# Side-chain swaps in a minibinder against UPF0225 protein HI_0277

The target is UPF0225 protein HI_0277: MSEISTALSLENCPCQSSHHYADCCGKFHLRQAFPETAEQLMRSRYTAYVLKNIPYIVVTTVPSQQTLLKPRLLQEWADNTTWLGLEILKTESLTKTQSAVEFKAIFQGEECEQAHQERSIFVKIEDRWYFVDPTVSLPTMKQPCVCGSGKKFKHCCGGFL

Starting minibinder: QKIFKYFPFFSFLRAYFLLKKRKKEGKNGKYYKRKIKKMEKLAKKGDKKAMLEFIREVIEILQ

Predicted structure:
């Protein structure tokens, strides 16, 4: 175990759940367990950005979108961003397989701390939760949904974006 | 501290940060300044669809 990994396992999780990293997001990063809720996934992705773990960001994005991501740009942004906190504002079960998580993330701006508020959509595919990325190329409203359900995008994940 | 309530913002923050970084690197500063101004204008209008489309364009440009 590296010194960085050991130090992180003893710290409170960056996602501010009040649990130690190893017992919170760390187990998901190490694939010892998988997020059981969209909130757990969202917290683990936030913590992955804090720790610059871009491979985790890629593998937790809806599979059909993973090759559309730009890992070098994600890495560059993560390497230059200082995250200061996370607050979960609301979680919603939209359907059996789709959930929304609204959150506020605090980061260091050039002059002061700034807040980012987002409502993110997540989908459960074969017992795994994934982030639906609205900023990569999306199917048209009539094409099959990104989640692989076979439903039209308009009547599936697209209706919540 | 202003909270921009409406935008899908890890991607917005990423695009905005990278545009500002490219502007500072100097070679096409006026080009990137225009892109930054457009992004700020879209954020002010609150047009989510237009912003998402512009973010996709910016990420393609930055690769």
């Amino acid at each position: 175990m590296s010194e960085i990994s050991t130090a992180l396992s003893l710290e409170n999780c960056p996602c501010q759940s009040s649990h130690h990293y190893a017992d919170c997001c760390g187990k998901f990063h190490l694939r010892q367990a998988f997020p059981e809720t969209a909130e757990q996934l969202m917290r683990s992705r936030y913590t992955a950005y804090v720790l610059k773990n871009i491979p985790y960001i890629v593998v937790t994005t809806v599979p059909s979108q993973q090759t559309l991501l730009k890992p070098r740009l994600l890495q560059e942004w993560a390497d230059n961003t200082t995250w200061l906190g996370l607050e979960i504002l609301k979680t919603e079960s939209l359907t059996k397989t789709q959930s929304a998580v609204e959150f506020k993330a605090i980061f260091q701006g050039e002059e002061c701390e700034q807040a980012h508020q987002e409502r993110s959509i997540f989908v459960k595919i074969e017992d795994r939760w994934y982030f639906v990325d609205p900023t990569v190329s999306l199917p048209t409203m009539k094409q099959p949904c990104v989640c692989g359900s076979g439903k039209k995008f308009k009547h599936c994940c697209g209706g919540f974006l | 501290q202003k909270i921009f309530k409406y935008f899908p913002f890890f991607s917005f923050l990423r695009a905005y940060f990278l545009l500002k970084k490219r502007k500072k690197e100097g070679k096409n500063g006026k080009y990137y300044k225009r892109k930054i101004k457009k992004m700020e204008k879209l954020a002010k209008k609150g047009d989510k669809k237009a912003m998402l489309e512009f973010i996709r364009e910016v990420i393609e440009i930055l690769q």

All the structures and binding effects described here come from computational prediction, and none is measured.

## Ile3→Gln

Binder Ile3, in the first helix, has no consistent contact with the target. Swapping it for glutamine is predicted to be harmless. Gln3 only grazes target Ala115, and binder Phe10 loses a backbone hydrogen bond to target His116. With no net gain, the starting design remains the parent, the design on which the next variant is built.

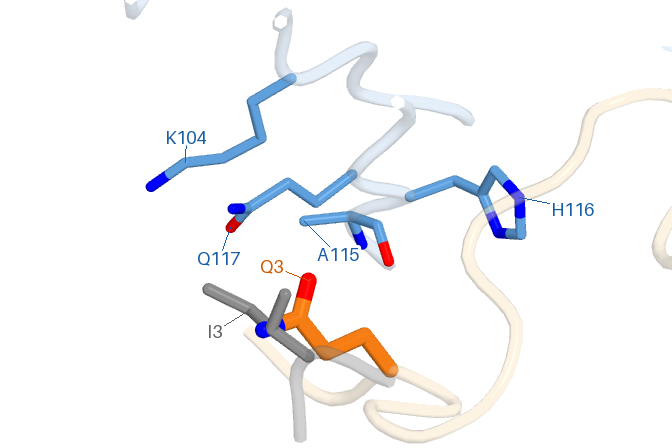
Ile3→Gln, with the old side chain in gray, the new one in orange, and target Lys104, Ala115, His116 and Gln117 in blue. In every panel, a dashed line is a polar contact in that particular model; the text counts only contacts that most of the models share.

## Lys48→Met

Binder Lys48, in helix 4, brushes target Leu161. Methionine here is predicted to be harmless, and the parent keeps lysine. Met48 finds no lasting partner, which suggests that the original contact contributes little.

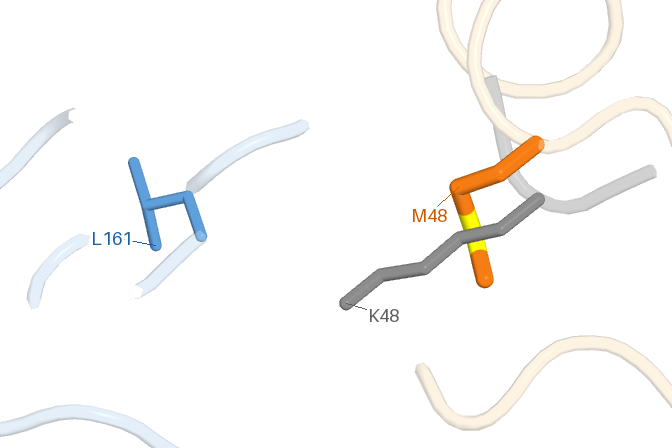
Lys48→Met beside target Leu161.

## Phe10→Val/Lys48→Tyr

Binder Phe10, in helix 2, nestles among target Tyr49, Trp77, Trp83, Phe103, Ala105 and His116, while binder Lys48 grazes target Leu161. The pair is predicted to be harmful and is dropped.

Val10 keeps the backbone hydrogen bonds to target His116 and Glu118 but no longer reaches Tyr49, Trp83, Phe103 or Ala105. Tyr48 makes no regular contact. A small valine leaving an aromatic pocket underfilled is the likely problem, although neither swap is tested alone.

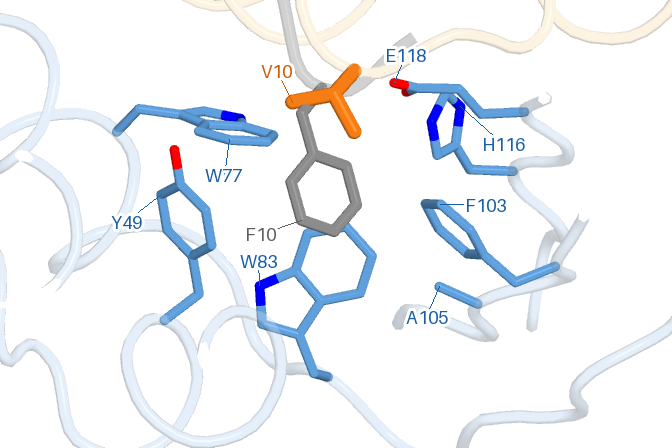
Phe10→Val among target Tyr49, Trp77, Trp83, Phe103 and His116.

## Ser11→Gly

In helix 2, binder Ser11 rests against target Thr135 and hydrogen-bonds to it. Removing its side chain is predicted to be helpful, so Gly11 enters the parent.

Glycine hardly meets Thr135. Elsewhere, binder Ile59 gains contact with target Leu73, and binder Phe10 loses its backbone bond to target His116. The extra room may let the binder settle differently, but the contacts offer no firm explanation.

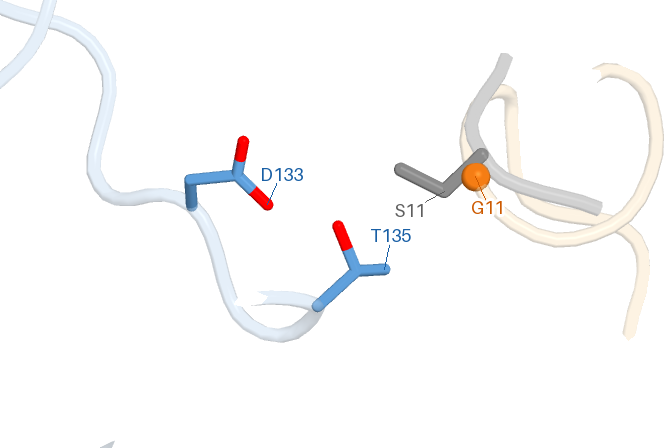
Ser11→Gly near target Asp133 and Thr135.

## Arg14→Glu/Phe17→Met

Further along binder helix 2, Arg14 lies against target Leu74 and Trp77, and Phe17 against target Trp77 and Asn80. Together the swaps are predicted to be helpful, and both carry forward.

Both new residues touch Trp77, and Met17 also reaches target Thr81 and Phe107. Binder Leu18 and Lys21 pick up target Trp77 and Asn80 respectively, and binder Phe7 gains a backbone hydrogen bond to target His116. Flexible methionine may fit this surface better than a rigid ring, but the benefit cannot be assigned to either swap.

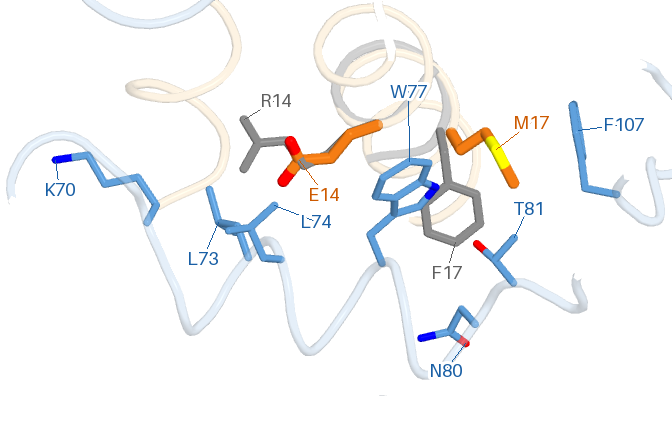
Arg14→Glu/Phe17→Met with target Leu74, Trp77, Asn80, Thr81 and Phe107.

## Phe7→Tyr/Ile55→Leu

Binder Phe7, in a loop, makes that backbone bond to target His116, and binder Ile55, in helix 4, touches target Thr135. This combination is predicted to be harmful, so the parent stands.

The new residues preserve both interactions, but binder Leu52 loses target Pro134 and binder Arg56 loses target Val136. Either the added hydroxyl or leucine's different branching could be nudging helix 4 out of position.

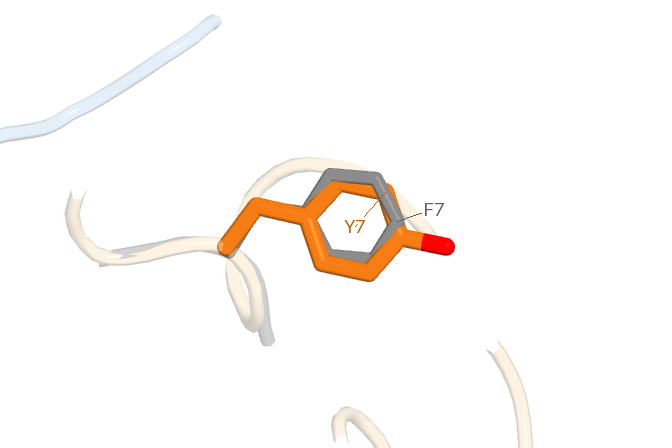
Phe7→Tyr, with no target residue near enough to be drawn.

## Ile59→Leu

Binder Ile59, in helix 4, sits against target Lys70 and Leu73. Leucine is predicted to be harmless here and is not adopted.

It keeps both partners. Binder Glu14 gains contact with target Leu74 and binder Glu60 with target Lys70, while the salt bridge from binder Lys20 to target Glu110 disappears. These changes may roughly cancel.

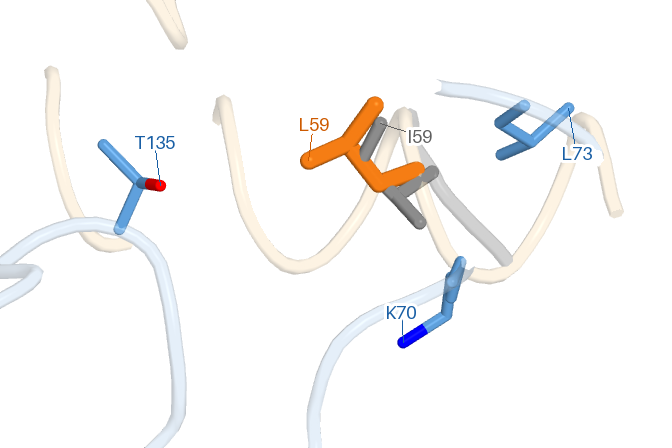
Ile59→Leu with target Lys70, Leu73 and Thr135.

## Gln1→Arg/Phe9→Met

The binder's N-terminal Gln1 skims target Cys112 and Gln114, and its loop residue Phe9 lies on target Pro134 and Thr135. The double swap is predicted to be harmful and is set aside.

Arg1 makes only glancing contact with target Cys112 and Glu113. Met9 forms a backbone hydrogen bond to target His116 but gives up the ring's packing. Aromatic rings often stack well on proline, so that loss is a plausible cause, though Arg1 could also contribute.

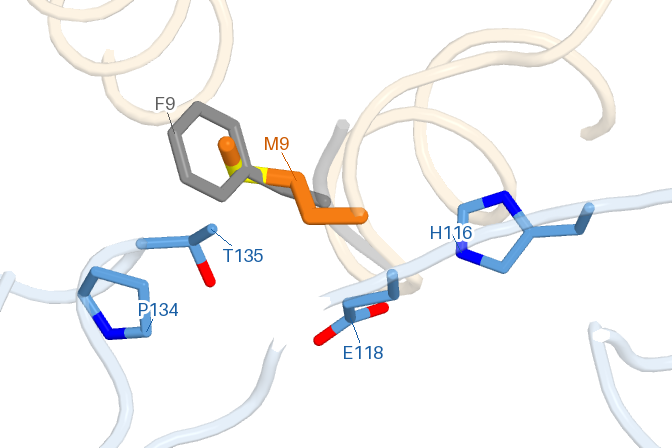
Phe9→Met near target His116, Glu118, Pro134 and Thr135.

## Phe7→Leu

This variant changes only binder Phe7, whose link to the target is the backbone bond with His116. Leucine is predicted to be harmful, and Phe7 stays.

That bond is lost, although binder Lys2 and Phe4 gain backbone-to-backbone bonds with target Ala115. The phenyl ring may matter indirectly, by holding the loop in a suitable shape.

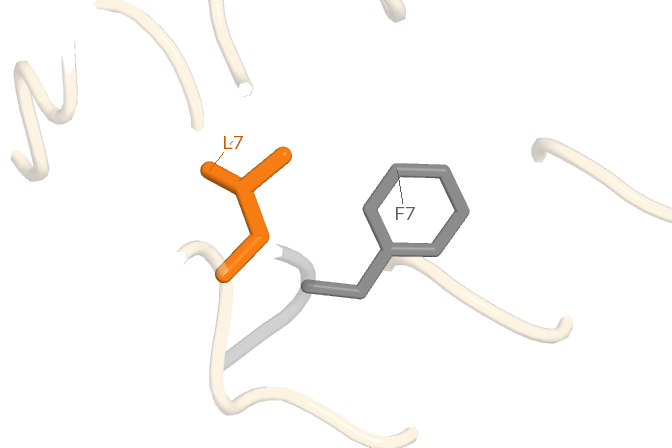
Phe7→Leu, with no target residue within drawing range.

## Leu13→Lys

Binder Leu13, in helix 2, is tucked against target Trp77, Phe107 and His116. Lysine is predicted to be very harmful and is rejected.

Lys13 touches and hydrogen-bonds to His116 but abandons the other two rings. Among other shifts, binder Phe7 loses its bond to target His116 and binder Phe10 loses target Tyr49. One new hydrogen bond probably cannot repay the cost of putting a charge in a largely nonpolar site.

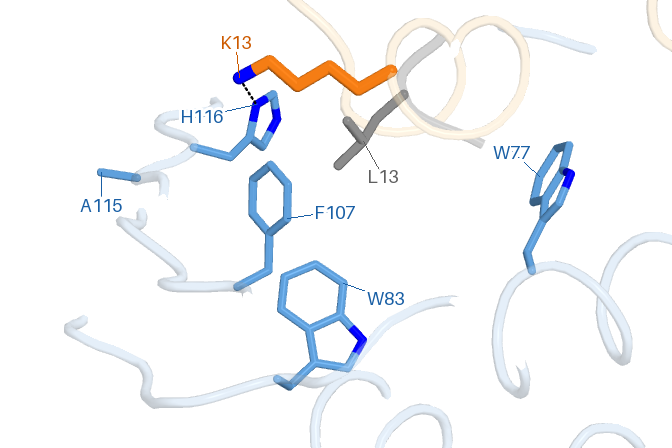
Leu13→Lys among target Trp77, Trp83, Phe107 and His116.

## Leu13→Phe

Here an aromatic ring replaces the same binder leucine beside target Trp77, Phe107 and His116. This too is predicted to be very harmful, leaving Leu13 in the parent.

Phe13 keeps all three partners and adds target Trp83. However, binder Phe4 loses target Gln114, binder Met17 loses target Trp77, and binder Phe7 again loses its backbone bond. The ring probably crowds its neighbors, so the site seems to select for size as well as hydrophobicity.

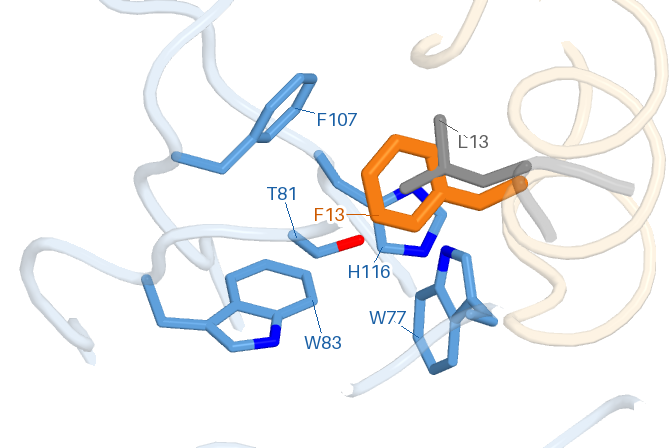
Leu13→Phe among target Trp77, Thr81, Trp83, Phe107 and His116.

## Gln63→Asp

The binder's C-terminal Gln63 leans on target Lys70. Aspartate is predicted to be helpful, and this variant becomes the parent.

Asp63 keeps the contact and adds a salt bridge to Lys70, so charge pairing is the likely benefit. Binder Phe9 and Phe12 also gain target Glu118 and Thr135 respectively, while binder Leu52 and Ile55 lose target Pro134 and Thr135.

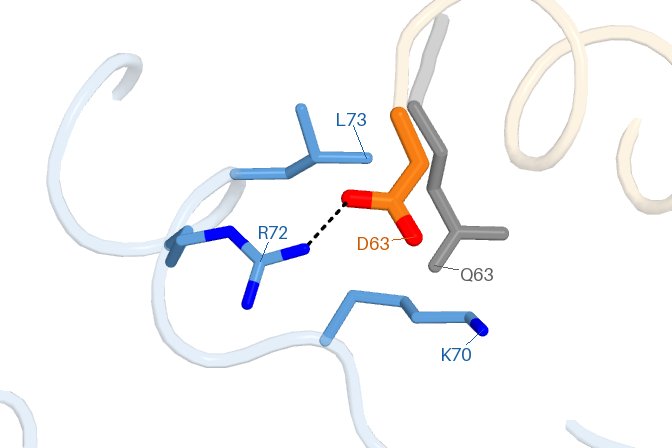
Gln63→Asp with target Lys70, Arg72 and Leu73.

## Ile59→Leu on the Asp63 parent

Binder Ile59 still touches target Lys70 and Leu73 in the new parent. This time, leucine is predicted to be harmful, and isoleucine is retained.

Leu59 again keeps both partners. Binder Leu52, Ile55 and Arg56 gain contacts around target Pro134 and Thr135, but binder Phe9 and Phe12 lose the ones they just acquired. Leucine may undo the fit that comes with Asp63, which would explain why its effect depends on the parent.

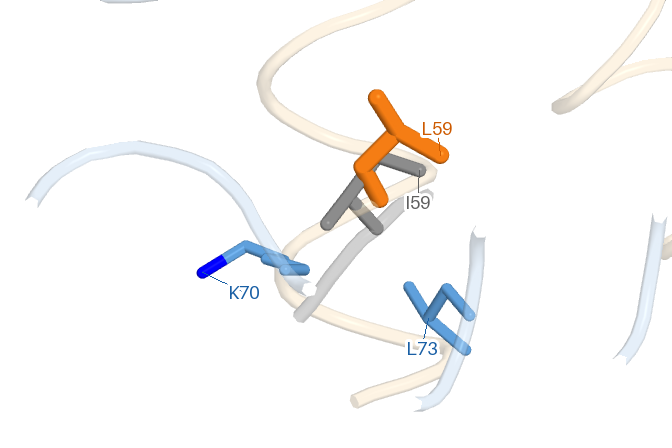
Ile59→Leu beside target Lys70 and Leu73.

## Leu52→Phe/Arg56→Thr

In binder helix 4, Leu52 contacts target Thr135 and Arg56 contacts target Ser137. Changing both is predicted to be harmful, so neither swap is kept.

Phe52 moves onto target Pro134, and Thr56 has no stable partner. Threonine may be too short or the ring too bulky, and this variant cannot separate the two.

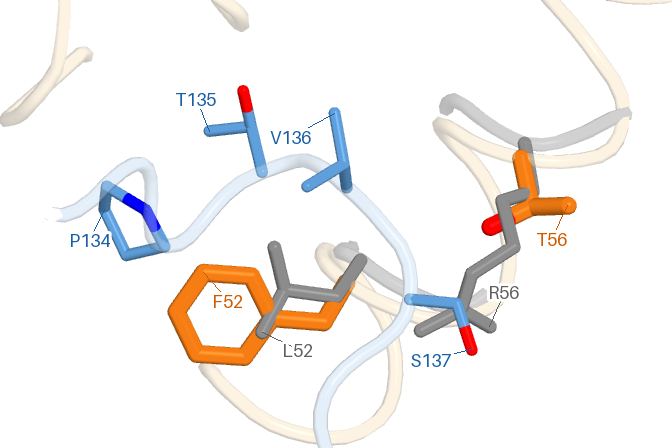
Leu52→Phe/Arg56→Thr along target Pro134, Thr135, Val136 and Ser137.

## Phe9→Leu

Binder Phe9 now spans target Glu118, Pro134 and Thr135. The swap to leucine is predicted to be harmful, and the parent is unchanged.

Leu9 holds only Pro134. Binder Phe7 loses its bond to target His116 and binder Phe12 loses target Thr135, while helix 4 gains contacts that apparently fail to compensate. Like methionine, leucine seems unable to cover this patch as a broad, flat ring does.

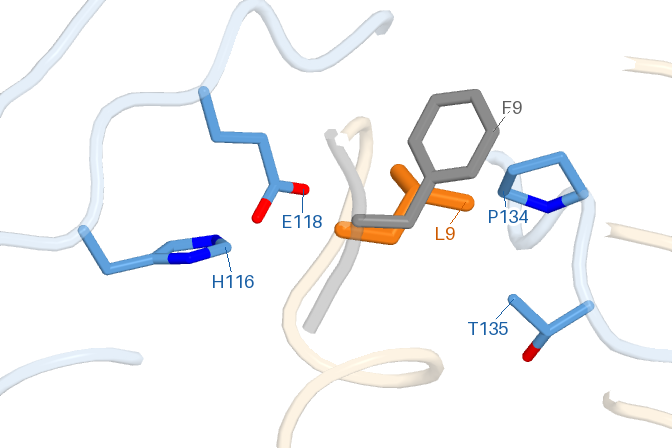
Phe9→Leu near target His116, Glu118, Pro134 and Thr135.

## Phe4→Tyr

Binder Phe4, in helix 1, rests on target Phe107 and Gln114. Tyrosine is predicted to be harmless but is not carried forward. It touches the same residues, suggesting that the ring provides the contact and the hydroxyl adds little.

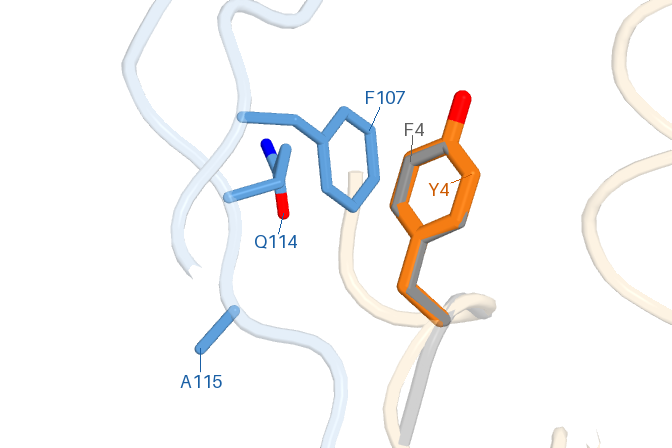
Phe4→Tyr with target Phe107, Gln114 and Ala115.

## The final design and what the target favors

The best design combines Ser11→Gly/Arg14→Glu/Phe17→Met/Gln63→Asp. It is predicted to be a large improvement over the start, with a confidently modelled interface.

Final sequence: QKIFKYFPFFGFLEAYMLLKKRKKEGKNGKYYKRKIKKMEKLAKKGDKKAMLEFIREVIEILD

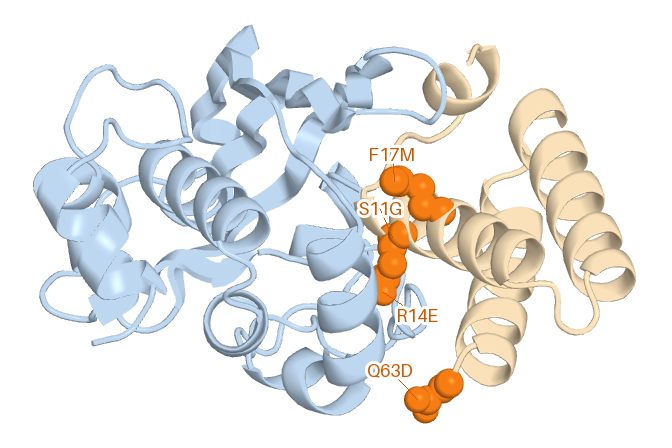
The final complex, with the target in pale blue, the binder in pale orange and the changed side chains as orange spheres.

The predictions favor a nonpolar face on binder helix 2 against the aromatic surface around target Trp77, Phe107 and His116. That face uses a large ring at binder position 10, leucine at 13, and Met17, which is supported only together with Glu14. Glycine is preferred to serine at 11, and phenylalanine to leucine at loop positions 7 and 9.

Around this core, the models favor complementary charges. Binder Glu60 and Asp63 pair with target Lys70, binder Lys21 and Arg22 with target Glu76, and binder Lys20 with target Glu110, although only Asp63 is tested directly.

Binder positions 3, 4 and 48 tolerate the single swaps tried. The predictions argue for keeping Ile59 alongside Asp63 and for leaving the Leu52 and Arg56 pair in place. They discourage shrinking the binder's rings at 7, 9 and probably 10, and above all putting a positive charge or a bulky ring at 13.